The target is the Halobacterial output domain-containing protein from Halobacteriales.

Target sequence: MDDYERVPVGDWSDVTEHLRELAEDGEVSESDEGIEITVGNATFLVTRDGRVSAEMPLHDFEDGEVEVLYFDHDRGAVRVENGDRSYEFRAPS

Starting nanobody, numbered sequentially along its chain: EVQLVESGGGVVQPGGSLRLSCVASRIDVSKSSQAWYRQTPGNQRDWLATIMPGGSTFYADSVKGRFTVSRDNAKNTVYLQMNSLRPEDTALYYCRDLISSYWGQGTLVTVSS

This is the structural model for those sequences.
Amino acid sequence: MDDYERVPVGDWSDVTEHLRELAEDGEVSESDEGIEITVGNATFLVTRDGRVSAEMPLHDFEDGEVEVLYFDHDRGAVRVENGDRSYEFRAPS
Amino acid sequence: EVQLVESGGGVVQPGGSLRLSCVASRIDVSKSSQAWYRQTPGNQRDWLATIMPGGSTFYADSVKGRFTVSRDNAKNTVYLQMNSLRPEDTALYYCRDLISSYWGQGTLVTVSS
Repeated sequence: MDDYERVPVGDWSDVTEHLRELAEDGEVSESDEGIEITVGNATFLVTRDGRVSAEMPLHDFEDGEVEVLYFDHDRGAVRVENGDRSYEFRAPS
Repeated sequence: EVQLVESGGGVVQPGGSLRLSCVASRIDVSKSSQAWYRQTPGNQRDWLATIMPGGSTFYADSVKGRFTVSRDNAKNTVYLQMNSLRPEDTALYYCRDLISSYWGQGTLVTVSS
């Protein structure tokens, strides 16, 4: 079952907790203004003001004004939705 | 303490070019993401471009195709190449390391005939 857990960006402690879980043994860098995880060659960044950036071996994406992140830890994924746009970061296993 | 120092601003005519530099100390720019922002009086800082540790770059629609962010890891420096400048590009330009939350003092770009 592919159930994503909905995490508003405004719930910043929840965002950082979920991203640490998604990162597993990867690297996590965090400040008052943002959090960035690196797993293998993949990097996901979110700032408190809602800017999301991701780079993965095969694709990248960026979006501003993101309000909600959707996590699926069984798949190692976070989905980003903003209006009609939808993007997915998949942490390499 | 982390420092980011912007330079390269100045006065140019519309259609002109400038290259801004952001020299970092006490952080390794190759290990994090940096971004360029600009600010006009009475407004919030606008995001312009981001460069990620693996080299991926992203641009705001207003500057896409005209501005290029790059990084020289050996010089611990991030650049913003600005081409086809317009009067609406007049602003104070800042670089920022997105994780350490440090901002530079900014460098002024004025585009006017």

Every structure and binding effect here came from computation, and none was measured.

## Round 1: G54S

Applied to the starting design, our first parent, the CDR2 replacement G54S was predicted to disfavor binding. The glycine backbone had made a hydrogen bond to target E55. The serine variant could not be placed reliably on the target, so we can't tell what became of that bond. The parent stayed.

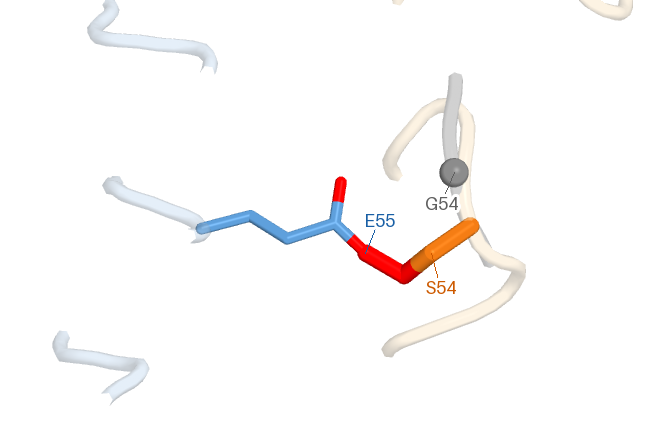
G54S is shown beside target E55, with the old residue in gray, the new side chain in orange and the target residue in blue. The close-ups each come from a single predicted structure, whose polar contacts are dashed; a bond that most other predictions lack is treated as absent in the text.

## Round 2: M52T

Introduced into the same loop, M52T compromised the predicted affinity and was dropped. The methionine had rested against target T43, S53, A54 and E55, all on strands. Threonine is shorter and branches near the backbone, so it may have covered that patch poorly, though its modelled complex was too uncertain to show this.

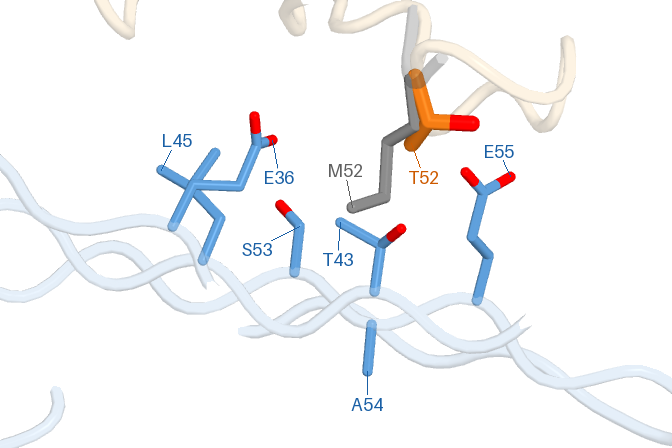
M52T is laid onto the parent's pose, near target T43, S53, A54 and E55.

## Round 3: M52I

With M52I, the binder was expected to hold the target far less avidly than the parent did. No dependable binding geometry emerged. Isoleucine is hydrophobic and about the size of methionine, so we can infer that greasiness alone was not enough over target T43 and A54. Shape probably mattered too.

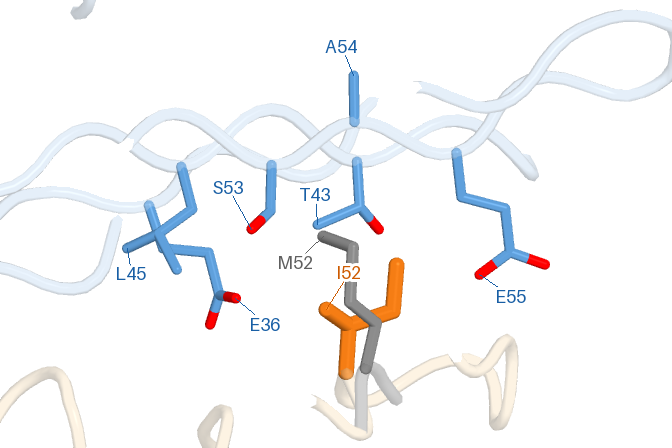
M52I is shown among target residues including T43, L45, S53 and A54.

## Round 4: M52K

The replacement M52K strongly disfavored binding in the calculations. You might have expected lysine, unbranched like methionine, to pair with target E36 or E55, but no convincing complex formed. Perhaps the methionine's sheltered site would strip water from the charge without offering it a well-placed partner.

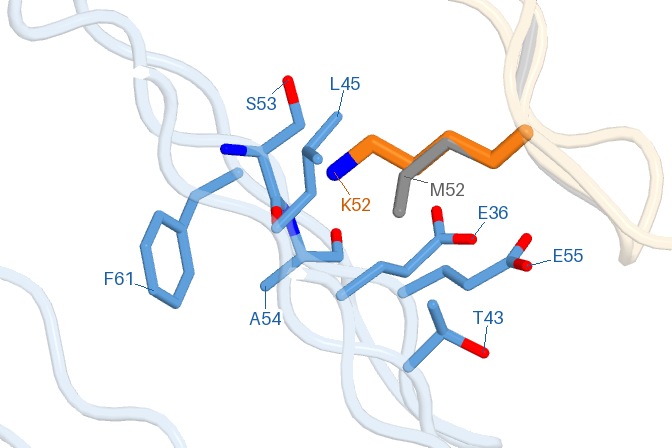
M52K is overlaid on the parent's pose, with target E36, T43, S53 and E55 among its neighbors.

## Round 5: S33M

Over in CDR1, S33M gave a severely compromised computed affinity, and the parent remained. The binder's serine had hydrogen-bonded to target E36. Methionine cannot donate that bond and needs more room. Either could account for the result, and the variant's uncertain placement left the question open.

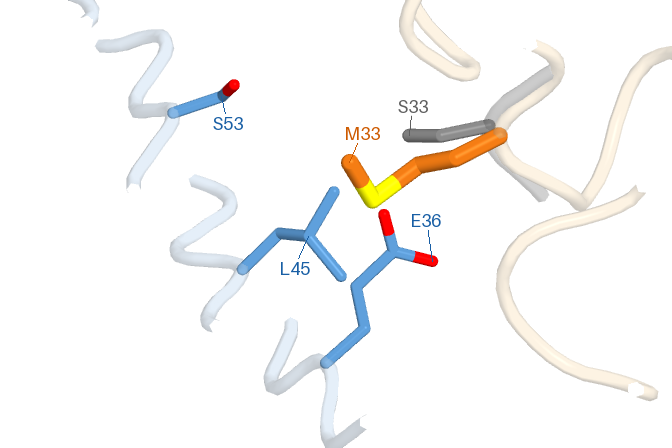
S33M is superimposed on the parent's pose beside target E36, L45 and S53.

## Round 6: M52F

Back in CDR2, with M52F, the binder was predicted to engage the target much less avidly. Again, its position on the target was unreliable. A flexible methionine can bend to follow the surface around target T43 and S53, whereas a broad, rigid ring plausibly could not.

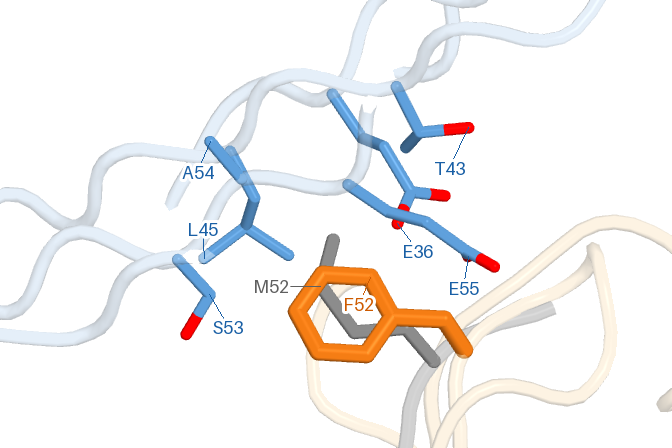
M52F is shown with target residues including T43, S53, A54 and E55.

## Round 7: S56A/F58L

Applied together to the parent's CDR2, S56A/F58L heavily disfavored modelled binding. Binder S56 had hydrogen-bonded to target E55 and D60, while binder F58 lay against target S53, D60, F61 and E62. The pair removed both a hydroxyl and an aromatic face. Without a trustworthy structure or separate variants, we can't divide the blame, and neither replacement was kept.

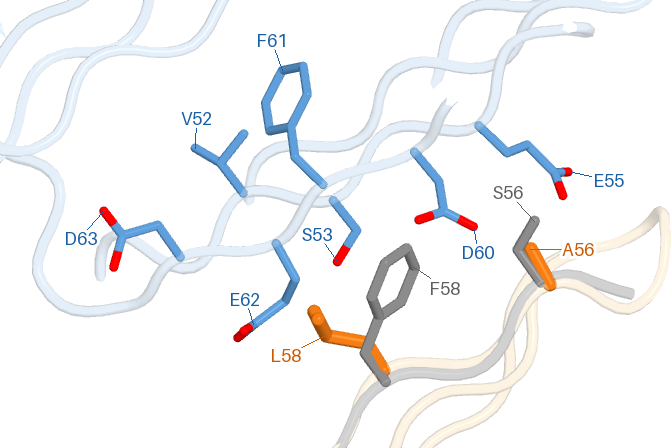
S56A/F58L is laid onto the parent's pose, near target S53, E55, D60, F61 and E62.

## Round 8: S33Y

Introduced into CDR1, S33Y sharply reduced the predicted affinity. Tyrosine has a hydroxyl, as serine does, but holds it much farther from the backbone, probably too far to recreate the bond to target E36. The complex was poorly defined, but taken with S33M, the result suggested little room for bulk here.

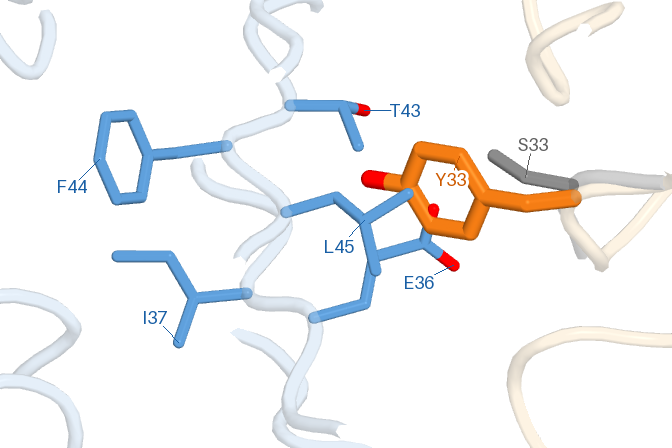
S33Y is overlaid on the parent's pose, with target E36, I37, T43, F44 and L45.

## Round 9: M52Q

With M52Q in CDR2, the binder was expected to bind less avidly, so the starting design remained the parent. Glutamine roughly matches methionine in length but ends in a polar amide, and this variant also lacked a settled placement. Our simplest reading of all the replacements here is that the patch around target T43 and A54 preferred a long, flexible, nonpolar chain.

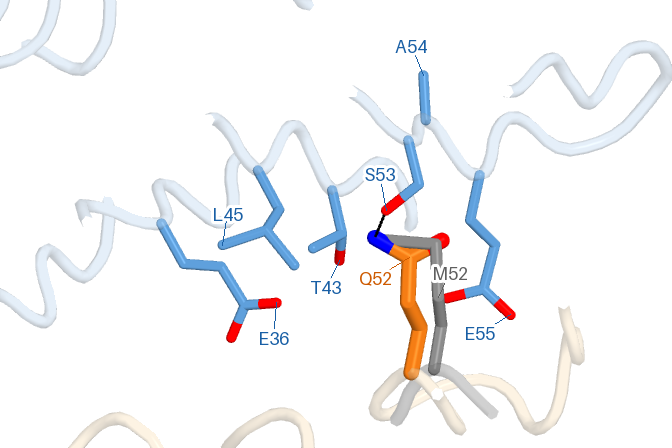
M52Q is shown near target T43, S53, A54 and E55.

## Round 10: P53T

Applied to the next CDR2 position, P53T favored predicted binding, and this design became the parent. The proline had only grazed target E36, T43 and E55. Threonine made a hydrogen bond to target E36, offering the carboxylate a donor that proline lacks.

The rest of the interface shifted too. In CDR3, binder R96 gained a salt bridge to target D49, binder L98 met target T47, and binder I99 met target L45. Meanwhile, binder G54 and S56 lost their backbone bonds to target E55, and S56 lost its bond to target D60. The benefit may therefore have come from this resettling as well as from the hydroxyl.

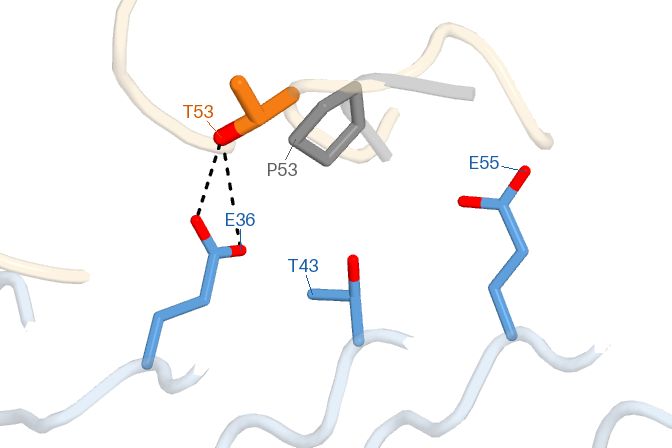
P53T is shown with target E36, T43 and E55.

## Round 11: S56R/L98S

Introduced into the new parent, S56R/L98S greatly compromised the computed affinity and was discarded. In CDR2, S56 had touched and hydrogen-bonded to target E55, and in CDR3, L98 had covered target L45 and T47. Arginine sounds attractive beside an acidic surface, but it may have been too large, or shrinking the leucine may have cost essential hydrophobic contact. The predicted complex was too doubtful to decide between them.

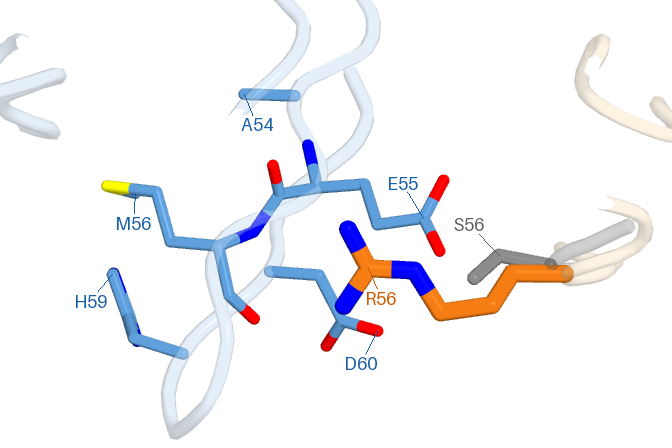
S56R is laid onto the parent's pose, near target E55, H59 and D60.

## Round 12: I99V

With I99V in CDR3, the binder was predicted to bind far more avidly, and the replacement was carried forward. Isoleucine had leaned on target E30, I35, E36 and L45, with a backbone hydrogen bond to target S31. Valine kept that bond, sat against target S29 and E30, and added a backbone-to-backbone bond with target G34. Over in CDR2, G54 and S56 recovered their backbone bonds to target E55.

Notice that the side chain lost just one carbon. That trimming may have let the loop lie closer to the target's strands.

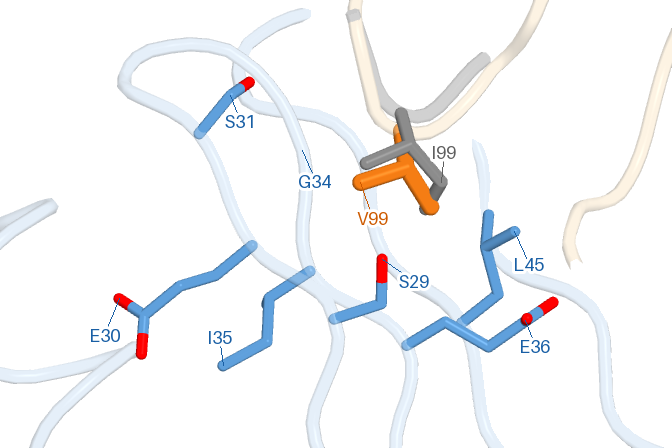
I99V is shown among target residues including S29, E30, S31 and G34.

## Round 13: G54V/S101G

Applied to the parent, G54V/S101G favored binding in the prediction, and both replacements were kept. In CDR2, valine traded glycine's backbone bond to target E55 for packing against target T43 and E55. In CDR3, S101 had rested on target E33, which glycine hardly reached. Binder M52 also lost its contact with target E55, and binder S56 its backbone bond to that residue.

It's tempting to credit the valine's added surface, but neither replacement was tested alone. It did suggest that size alone was not the trouble with G54S, although that had a different parent.

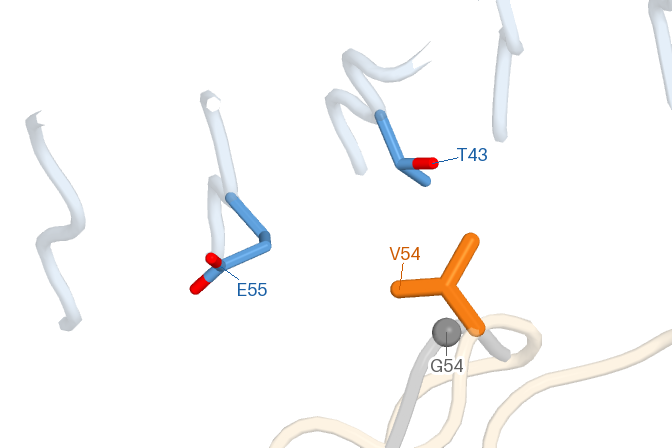
G54V is shown next to target T43 and E55.

## Round 14: Q34M

Introduced into CDR1, Q34M left the predicted affinity essentially conserved, and the parent stayed. Neither glutamine nor methionine made lasting contact with the target. Methionine had been costly just next door, at binder position 33, presumably because that position engaged the target directly.

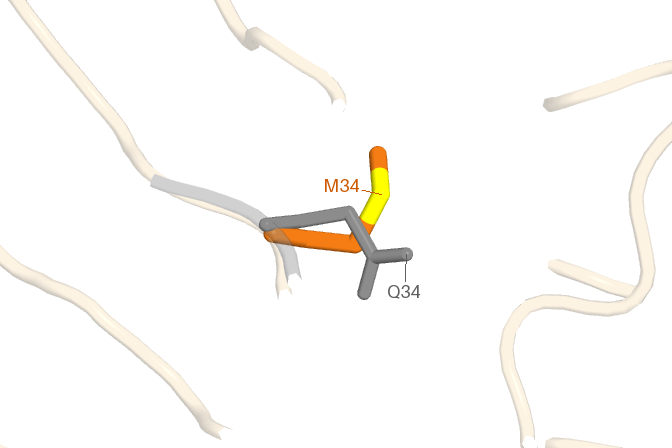
Q34M is shown with no target residue close enough to draw.

## Round 15: D28T

With D28T, also in CDR1, the binder was expected to bind much as before, and the replacement was not adopted. Removing a negative charge might seem useful against so acidic a target. But neither side chain touched it consistently, so the charge was probably too remote to matter much.

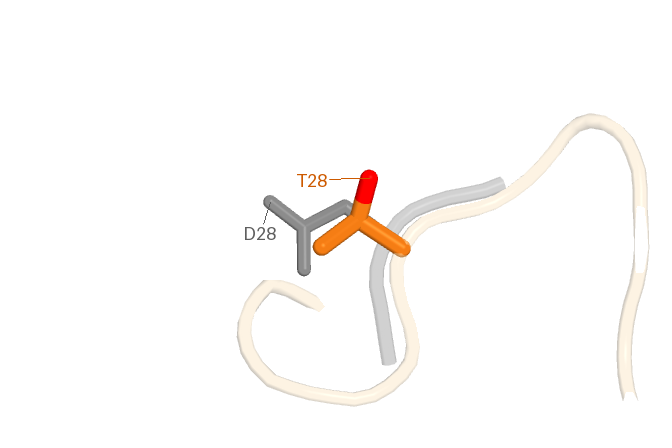
D28T is shown without target residues, as none lies near enough.

## Round 16: V54T

Applied to the parent's CDR2, V54T was roughly binding-neutral in the calculations, so valine stayed. Threonine has nearly the same shape, with a hydroxyl in place of a methyl. It exchanged packing against target T43 and E55 for a hydrogen bond to E55, while binder S56 lost its packing against that glutamate. The gain and losses apparently balanced.

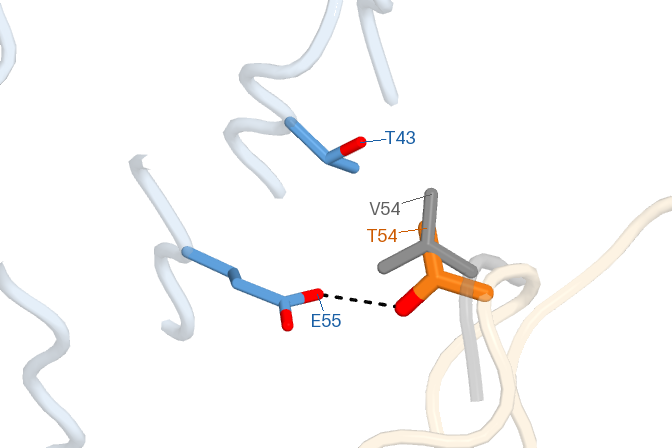
V54T is shown beside target T43 and E55.

## Round 17: S32T/S100L

Introduced together, S32T/S100L gave about the same computed affinity, and the parent was retained. In CDR1, S32 had only brushed target E36, and threonine made no persistent contact. In CDR3, serine and leucine alike merely skimmed target S31 and E33, so both positions appeared peripheral. Binder F58 lost its contact with target F61 at no evident net cost.

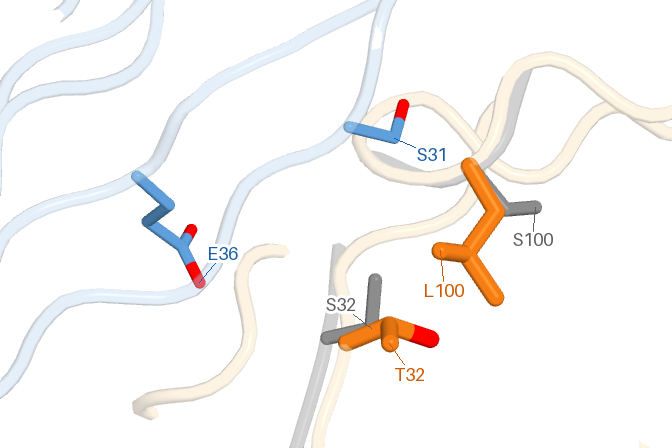
S32T/S100L is shown with target S31 and E36.

## What this target wants

The best design came from round 13. It carried P53T/G54V/I99V/S101G, had a confidently modelled interface, and was predicted to bind far better than the start.

Final sequence: EVQLVESGGGVVQPGGSLRLSCVASRIDVSKSSQAWYRQTPGNQRDWLATIMTVGSTFYADSVKGRFTVSRDNAKNTVYLQMNSLRPEDTALYYCRDLVSGYWGQGTLVTVSS

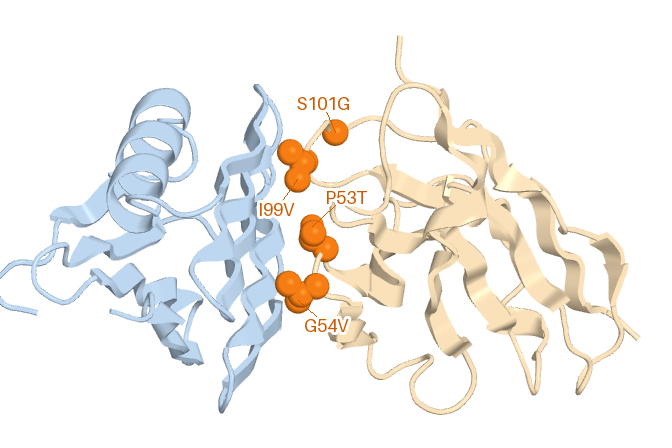
The whole final complex is shown with the target in pale blue, the binder in pale orange and the side chains that differ from the start as orange spheres.

So what should we take away? The predictions favored a binder that lays nonpolar side chains across the target's strands and offers compact hydrogen-bond donors to its glutamates. Binder S33 and T53 served target E36, and binder S56 served target E55. Flexible M52 covered target T43, S53 and A54, while binder position 54 accepted valine or threonine. Binder F58 met target D60, F61 and E62, and framework W47, which was never varied, met target R51 and E62.

In CDR3, the favored design paired R96 with target D49 and set L98 against target L45 and T47. Valine was strongly preferred to isoleucine at binder position 99, where the backbone bonded to target S31 and G34.

The predictions argued against bulk at binder position 33 and against branched, aromatic, polar or charged substitutes for M52. They also disfavored S56A/F58L and S56R/L98S, though only as pairs. The replacements tried at binder positions 28, 32, 34 and 100 made little difference, so the predicted gains lay in modest adjustments of shape and hydrogen bonding where the loops met the target.